Design review of a nanobody against the RQC P-site tRNA stabilizing factor

This site on the RQC P-site tRNA stabilizing factor mixes basic, acidic and hydrophobic side chains across loops, strands and short stretches of helix. A binder has to cover the nonpolar surface while giving the charged and polar groups around it either a partner or access to water.

Target sequence: MRLDKFMKVARLSKRRTVAKEALEAGRVLRAGHTLKPGYQVKSGDELEIHYARRIVTVRVLAVPERPGVRTDPATLYEVIAERAEDDLPPL

Starting nanobody sequence: QVQLQESGGGLVQPGGSLRLSCAASGSVSSIQNWGWYRQAPGKQREQVATIFGSGRTEYADSVKGRFTISRDNAKNTVYLQMNSLKPEDTAVYYCNAIVIDGDLDVSHSWGQGTQVTVSS

Folding the sequences together gives this model.
Amino acid sequence: MRLDKFMKVARLSKRRTVAKEALEAGRVLRAGHTLKPGYQVKSGDELEIHYARRIVTVRVLAVPERPGVRTDPATLYEVIAERAEDDLPPL
Amino acid sequence: QVQLQESGGGLVQPGGSLRLSCAASGSVSSIQNWGWYRQAPGKQREQVATIFGSGRTEYADSVKGRFTISRDNAKNTVYLQMNSLKPEDTAVYYCNAIVIDGDLDVSHSWGQGTQVTVSS
Repeated sequence: MRLDKFMKVARLSKRRTVAKEALEAGRVLRAGHTLKPGYQVKSGDELEIHYARRIVTVRVLAVPERPGVRTDPATLYEVIAERAEDDLPPL
Repeated sequence: QVQLQESGGGLVQPGGSLRLSCAASGSVSSIQNWGWYRQAPGKQREQVATIFGSGRTEYADSVKGRFTISRDNAKNTVYLQMNSLKPEDTAVYYCNAIVIDGDLDVSHSWGQGTQVTVSS
């Protein structure tokens, strides 16, 4: 499955076009290298995603061939790391 | 947006048990990591337990074998069963969720905190 499609199916992005734009902007990396929208996602991939205020690393758990009514997006990956530049804990 | 509300804190004797609950409302399908942190006076906030979307769990070493995290998807609630409590477990316990809303945004949602005091 293409990475831009996977990000939509997994709800890492609401729209495939938004995922494609983020990928073209270099905001998604694997092993320190930027990925393109057409990258073929594999189970076990660790993807570093640069969101607006946080950097999140996800591990891909499953890649569906056909997204269906039985696919829960939350089961497709785990968030294994995150950091924020400006996120302060509550006092 | 996700709102979290904790309950179940209180005063307990050493060796006692408590069960914390954290009910979620709002965009609950956007919760990825859900769990508990704690902060004792003068200390940094530390992770206690996390349950992932996959159902996998992680625990701080200091609580392994004593604490159990579980999730009830029908009630949108996560629980922390705390057994064999020690004075060192005295802290404010915070429910926390990592929320990904699909607009390439991620945030932490935090509860208000609930006090757990373990004292004779």

Residues are numbered sequentially along each chain, without an antibody numbering scheme. All structures here are computed models, and the effects on binding are predicted from them rather than measured.

At the start, the binder's CDR1 and CDR2 loops meet the target strand running from Tyr77 to Val79. CDR3 reaches from target Leu12 and Lys14, across Tyr51, Arg54 and Val56, to Glu82. Each round mutates the best design so far and is judged against it.

Round 1 makes Val106→Ile in CDR3, and with this mutation the complex is predicted to be less stable. Binder Val106 rests against target Tyr51, Arg54 and Val56. Isoleucine keeps the branched, hydrophobic character and adds only a methylene, but the variant cannot be placed reliably on the target, so no contacts explain the loss. The starting design stays.

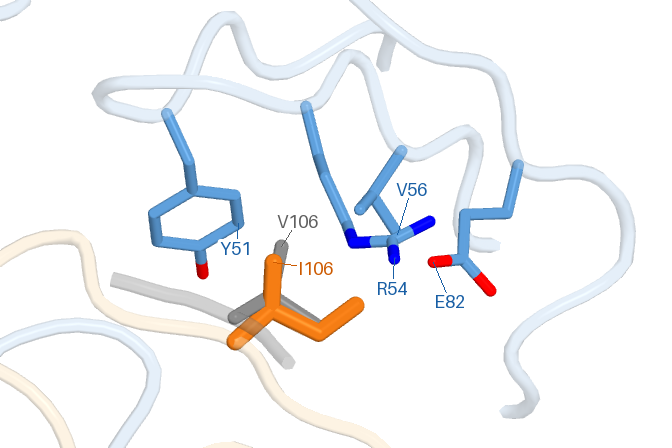
Val106→Ile, with the old side chain in gray, the new one in orange, and target Tyr51, Arg54, Val56 and Glu82 in blue. Only one of the repeated predictions is pictured each time, with dashes for its possible hydrogen bonds; only those that persist from model to model count as bonds in the text.

In round 2, Asn33→Gly in CDR1 and Phe52→His in CDR2 leave the nanobody a weaker predicted binder. Asn33 hydrogen-bonds to the backbone of target Val79, and Phe52 lies against target Glu78. Glycine removes the amide side chain, while histidine offers a smaller, more polar ring. Either could be costly, but the variant's position is uncertain, and both are dropped.

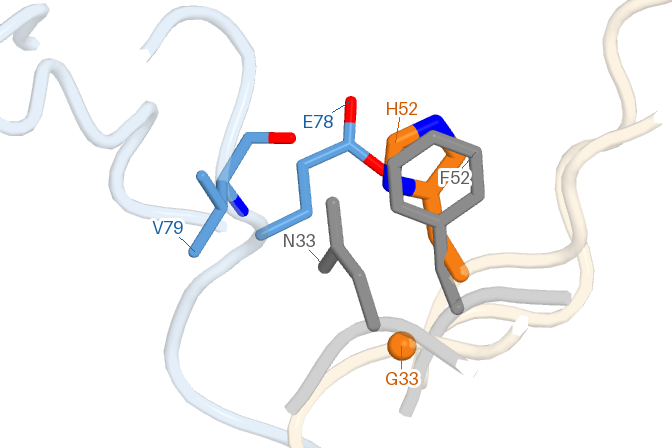
Asn33→Gly and Phe52→His, with target Glu78 and Val79.

Round 3 assesses Ile98→Arg with His108→Asp, both in CDR3, and the variant is predicted to bind less strongly than the best design so far. Ile98 only grazes target Val79 and Glu82, whereas His108 sits against Glu82 and hydrogen-bonds to it. No dependable model of the new complex emerges, though an aspartate facing that glutamate would plausibly be repelled. The arginine's share is unknown, and neither mutation is kept.

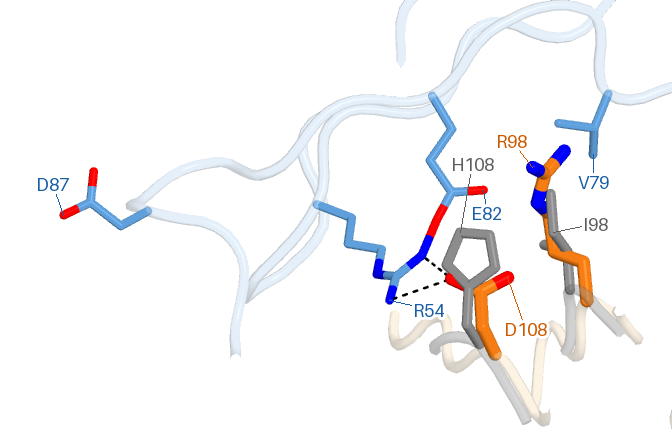
Ile98→Arg and His108→Asp, with target Arg54, Val79, Glu82 and Asp87.

For the Gln32→Arg variant of round 4, the predicted strength of binding grows. This CDR1 glutamine hydrogen-bonds to target Tyr77 and leans on Tyr77 and Val79. Arginine preserves both interactions with the tyrosine and exchanges Val79 for target Ala74. Its longer chain probably lies well along the junction of helix and strand while still offering a hydrogen-bond donor. Arg32 is carried forward.

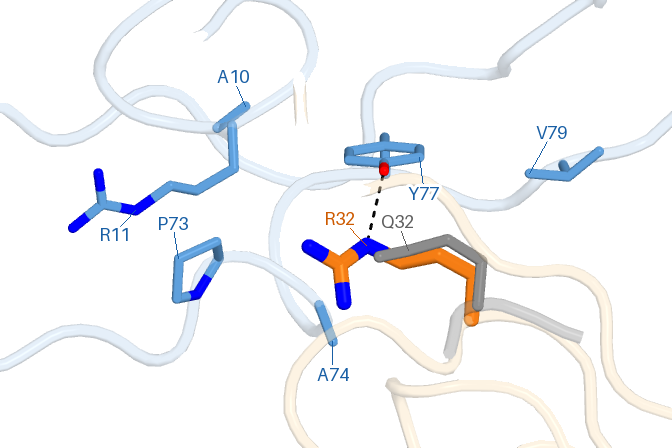
Gln32→Arg, with target residues including Pro73, Ala74, Tyr77 and Val79.

Round 5 tries Asn33→Met in CDR1, and the modelled grip on the target is looser than before. The hydrogen bond to the backbone of target Val79 disappears, and methionine hardly reaches that residue. Binder Phe52 moves from target Glu78 to Val79, and binder Ile98 gains contact with target Glu82. This packing apparently cannot replace a well-placed polar bond, so Asn33 stays.

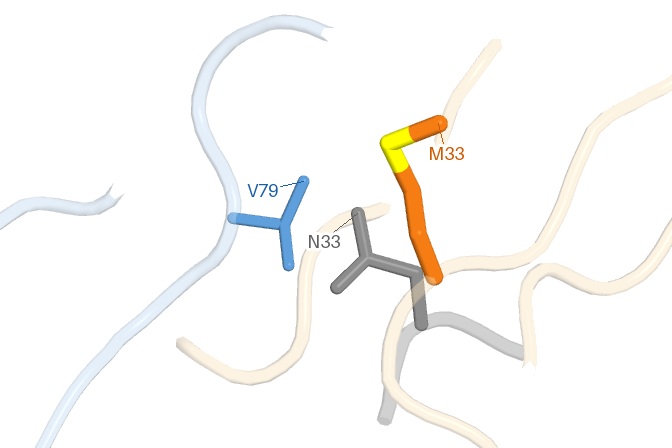
Asn33→Met, with target Val79.

Assuming the binder acquires Leu104→Asp in CDR3, as it does in round 6, the complex is expected to be more stable. Leucine touches target Val18 and shares a backbone hydrogen bond with target Ala52, whereas aspartate only brushes Tyr51 and Ala52 in this model. Elsewhere, the backbone of binder Asp101 gains a hydrogen bond to target Arg11. The local contacts do not explain the improvement, though the loop may settle differently, and added negative charge may suit the basic surroundings. Asp104 is kept.

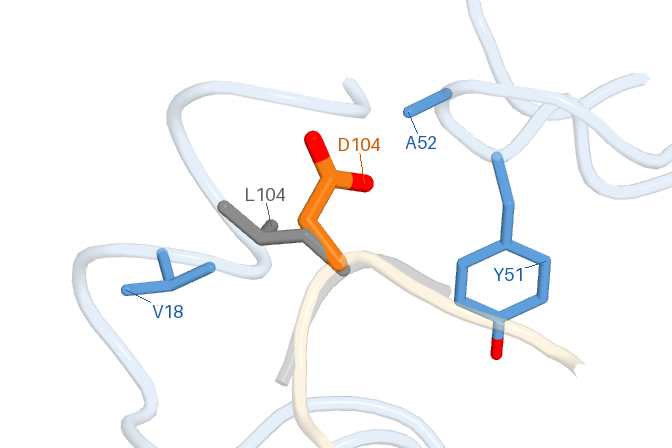
Leu104→Asp, with target Val18, Tyr51 and Ala52.

In round 7, Asp101→Ser and Val106→Arg, both in CDR3, leave a far weaker binder by prediction. Asp101 bonds to target Arg11 through its backbone, which serine could in principle also do, although the negative charge is lost. Arginine at 106 would bring bulk and positive charge to the patch formed by target Tyr51, Arg54 and Val56. That looks unfavorable, but the variant has no trustworthy pose to confirm it. Both are discarded.

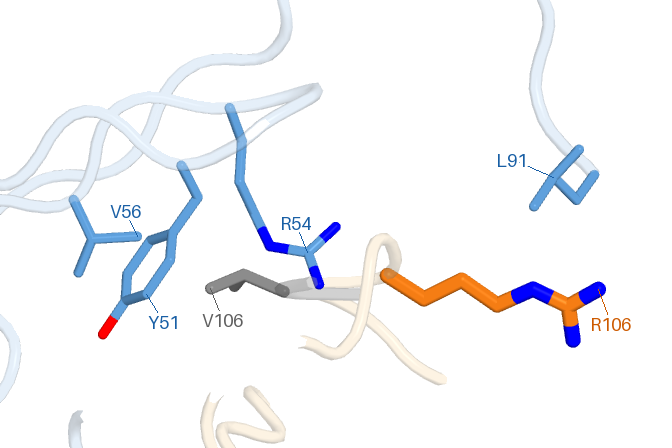
Val106→Arg, with target Tyr51, Arg54, Val56 and Leu91.

Round 8 tests Arg32→Trp in CDR1 with Arg56→His in CDR2, and computed binding is far weaker than for the best design so far. Binder Arg32 engages target Ala74 and Tyr77, while binder Arg56 forms a salt bridge with target Glu78 despite lying near target Arg59. Histidine would ease that repulsion but probably sacrifice the bridge, and a rigid tryptophan may not follow arginine's path. The new arrangement is unresolved, and both arginines stay.

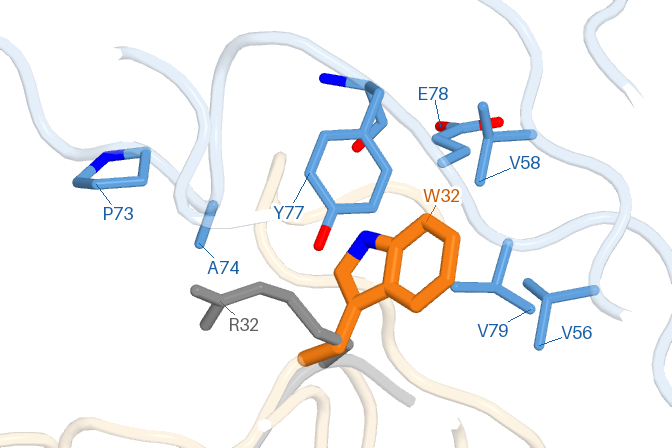
Arg32→Trp, with the variant laid onto the earlier design's pose near target Pro73, Ala74, Tyr77, Glu78 and Val79.

For round 9, with Gly53→Trp in CDR2 and His108→Lys in CDR3, predicted binding strength shrinks sharply. Gly53 skims target Ala74 and Thr75, where an indole ring may find too little room. Lysine could pair with target Glu82 but would not reproduce the shape of the histidine ring that rests there. The variant cannot be positioned with confidence, neither mutation can be blamed alone, and both are dropped.

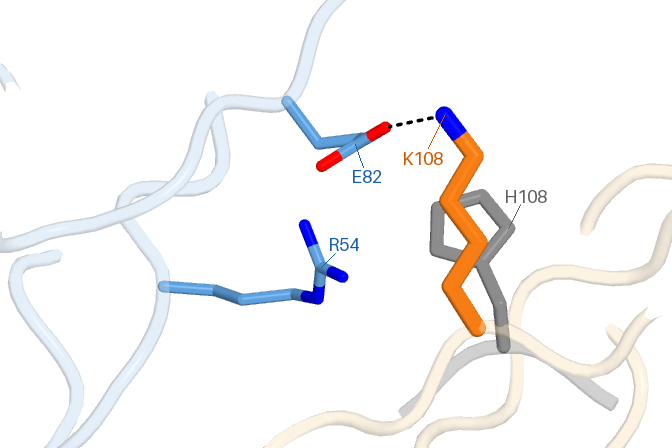
His108→Lys, with target Arg54 and Glu82.

Round 10 combines Asp103→Glu and Val106→Ile in CDR3, and the predicted grip is tighter than before. Glutamate retains the packing and salt bridge with target Lys14, and isoleucine covers target Tyr51, Arg54 and Val56 as valine does. The new contacts come from binder Asp105 between them, which now meets target Ala52 and hydrogen-bonds to the backbone of Arg54. The slightly larger side chains may seat the loop better. Since isoleucine alone loses in round 1, its effect may depend on Glu103 or the earlier mutations, or the glutamate may outweigh its cost. Both go forward.

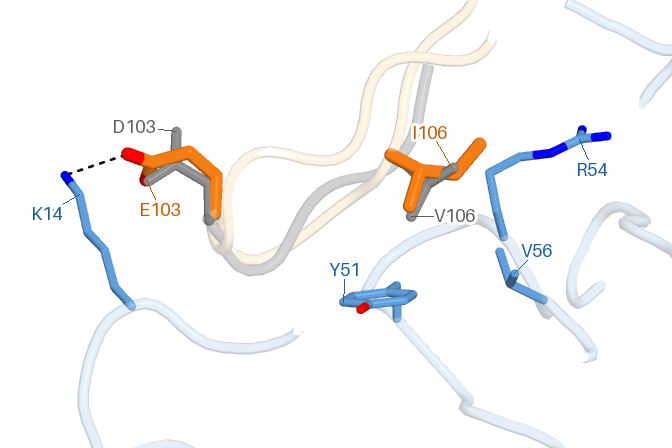
Asp103→Glu and Val106→Ile, with target Lys14, Tyr51, Arg54 and Val56.

When the binder acquires Gly53→Ser in CDR2 and Ile98→Leu in CDR3 in round 11, the complex is predicted to be more stable. Both positions go from marginal to direct contact. Serine rests on target Ala74 and hydrogen-bonds to the backbones of Ala74 and Tyr77, a natural role for a small hydroxyl side chain. Leucine, branching farther from the main chain, reaches target Val79. Binder Asp105 also gains packing against target Tyr51 and Arg54, while binder Phe52 leaves target Glu78. The credit belongs to the pair, and both are kept.

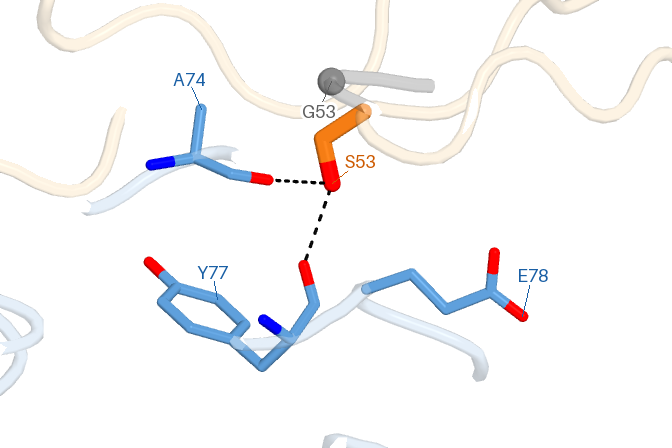
Gly53→Ser, with target Ala74, Tyr77 and Glu78.

In round 12, Asp105→Ser in CDR3 leaves the nanobody a much weaker predicted binder. By now Asp105 lies along the target from Tyr51 to Arg54 and hydrogen-bonds to the backbones of Arg53 and Arg54. Serine keeps only a faint touch on Tyr51. Binder Glu103 also loses its packing against target Lys14, and binder Asp104 loses a backbone bond to target Ala52 that has reappeared since round 6. The carboxylate seems to anchor the loop in a way the shorter, neutral serine cannot, and Asp105 stays.

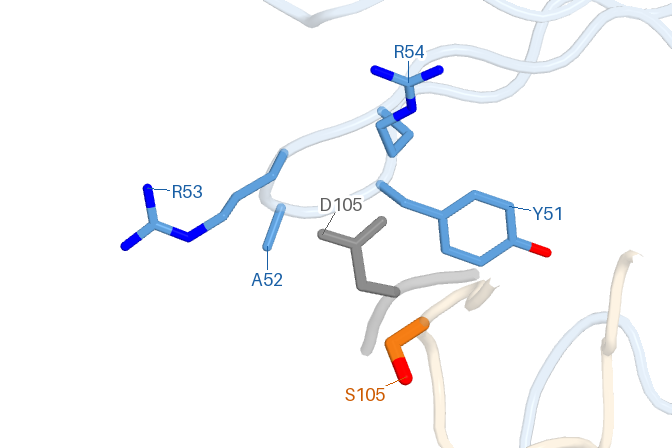
Asp105→Ser, with target Tyr51, Ala52, Arg53 and Arg54.

Round 13 examines Gly102→Arg in CDR3, and the variant is expected to bind far less strongly than the best design so far. Glycine pairs backbone to backbone with target Arg11 and Lys14, whereas arginine loses this pairing and scarcely meets Lys14. Binder Asp104 gains contact with target Ser13, but binder residues 103 to 105 give up interactions with target Lys14, Ala52 and Tyr51. A large cation probably hinders close approach to this basic loop, and the mutation is rejected.

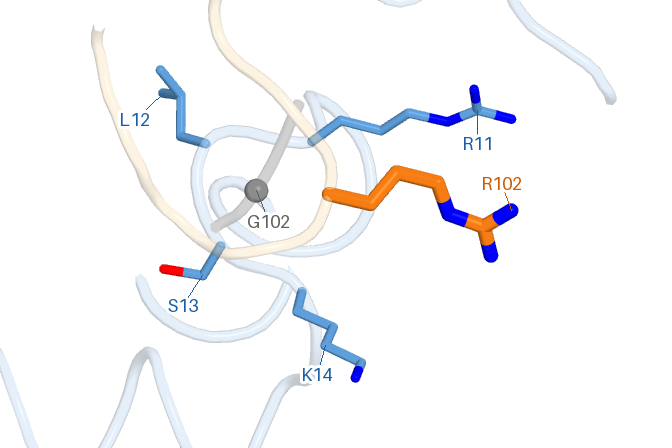
Gly102→Arg, with target Arg11, Leu12, Ser13 and Lys14.

With Arg32→Leu in CDR1 and Gly102→Asn in CDR3 in round 14, computed binding strength falls steeply. Leucine's side chain cannot hydrogen-bond to target Tyr77 as arginine does, and asparagine may disturb glycine's backbone pairing with target Arg11 and Lys14. These are inferences from the old contacts, because the variant settles into no reliable orientation. Neither mutation is retained.

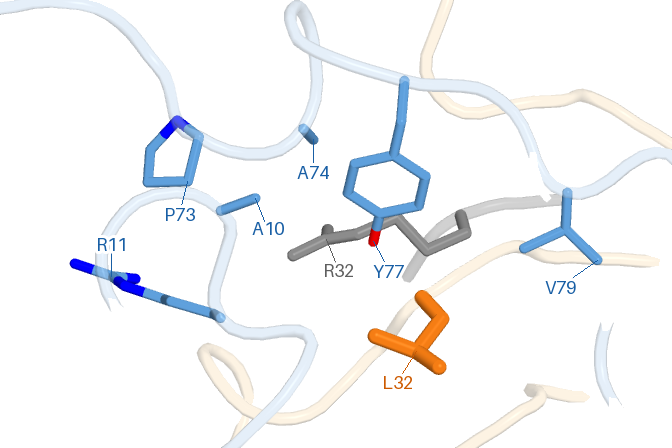
Arg32→Leu, with target residues including Pro73, Ala74, Tyr77 and Val79.

Round 15 makes Ile106→Trp in CDR3, and the modelled grip is far looser than before. Tryptophan still covers target Tyr51, Arg54 and Val56, extends to Tyr77 and Val79, and bonds to Arg54 through its own backbone. However, binder Gly102 loses its pairing with target Arg11 and Lys14, and binder Asp104 shifts from target Ala52 to Ser13 and Lys14. The large ring appears to gain local contact by displacing the rest of the loop. Ile106 stays.

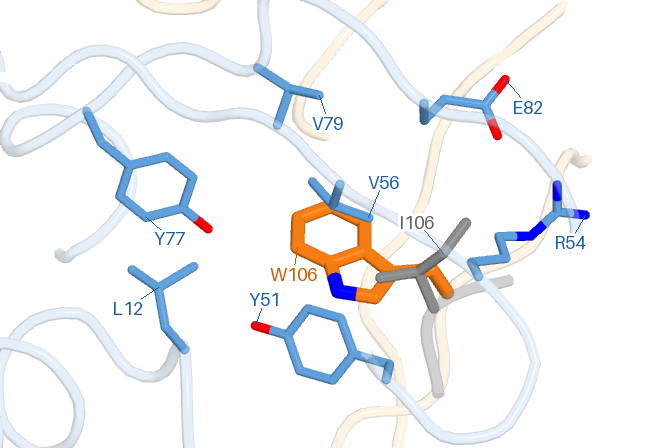
Ile106→Trp, with target residues including Tyr51, Arg54, Val56, Tyr77 and Val79.

Given Ser53→Ile in CDR2 in round 16, the complex is predicted to be less stable. Isoleucine still touches target Ala74 but has no hydroxyl for the backbones of Ala74 and Tyr77. Binder Arg32, Phe52 and Ser54 gain contacts along target Glu78 and Val79, while binder Asp105 loses packing against target Tyr51 and Arg54. The result suggests that serine's hydrogen bonds matter more here than hydrophobic bulk, and Ser53 stays.

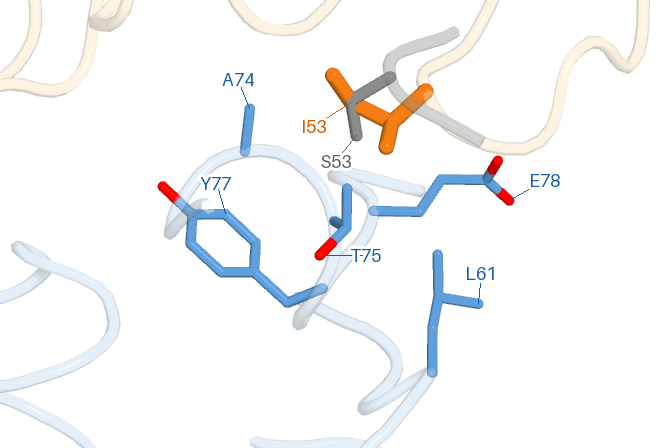
Ser53→Ile, with target Leu61, Ala74, Thr75, Tyr77 and Glu78.

In round 17, Gly102→Ala in CDR3 leaves a far weaker predicted binder. Alanine keeps the backbone bond to target Lys14 but loses the one to Arg11. Binder Asp104 again moves from target Ala52 to Ser13 and Lys14, and binder Asp105 comes away from target Tyr51 and Ala52. Since even a methyl group is costly, charge alone cannot account for this position, which probably needs glycine's small size or backbone freedom. Gly102 stays.

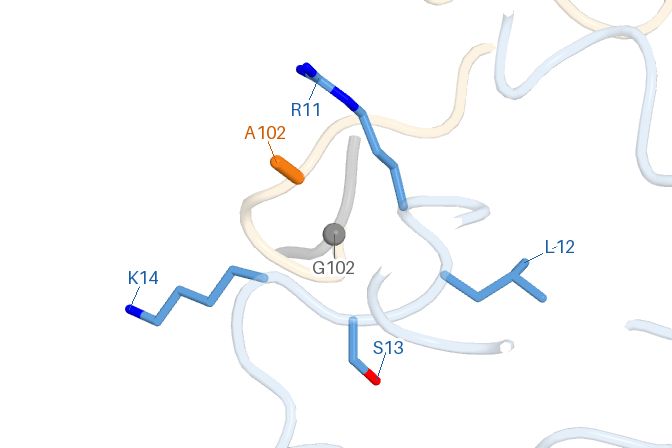
Gly102→Ala, with target Arg11, Leu12, Ser13 and Lys14.

The best design overall comes from round 11 and carries Gln32→Arg, Gly53→Ser, Ile98→Leu, Asp103→Glu, Leu104→Asp and Val106→Ile. It is predicted to bind far better than the starting nanobody, and its interface is modelled with confidence.

Final sequence: QVQLQESGGGLVQPGGSLRLSCAASGSVSSIRNWGWYRQAPGKQREQVATIFSSGRTEYADSVKGRFTISRDNAKNTVYLQMNSLKPEDTAVYYCNALVIDGEDDISHSWGQGTQVTVSS

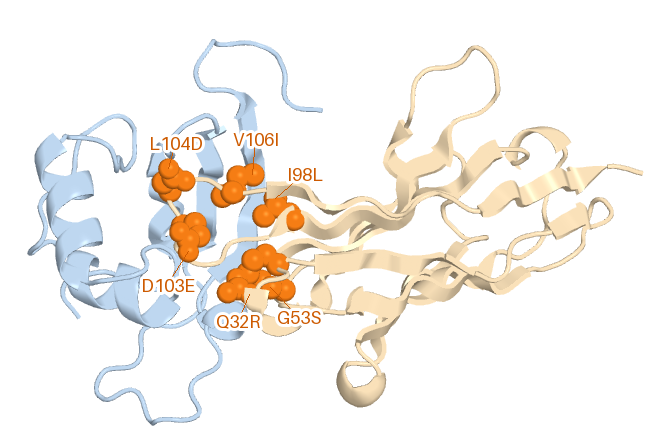
The whole final complex, with the target in pale blue, the binder in pale orange, and side chains that differ from the start as orange spheres.

The predictions favor an acidic CDR3 lying close against the target's basic loops. The clearest preferences are glycine at binder position 102, for backbone pairing with target Arg11 and Lys14, and aspartate at 105, for the backbone of target Arg53 and Arg54. Around them, the favored binder has an acid at 103 facing target Lys14, aspartate over leucine at 104, and a modest aliphatic side chain at 106 against target Tyr51, Arg54 and Val56.

Along the target stretch from Ala74 to Glu82, the predictions favor hydrogen bonding from binder Arg32, Asn33 and Ser53, each supported by a single mutation. Binder Leu98 on target Val79, Arg56 on target Glu78 and His108 on target Glu82 also look useful, though they are tested only in pairs. The models argue against adding a side chain at binder position 102, shortening 105 to serine, placing a bulky residue at 106, or making 33 or 53 hydrophobic. They favor keeping the whole loop seated over gaining extra contact at one residue.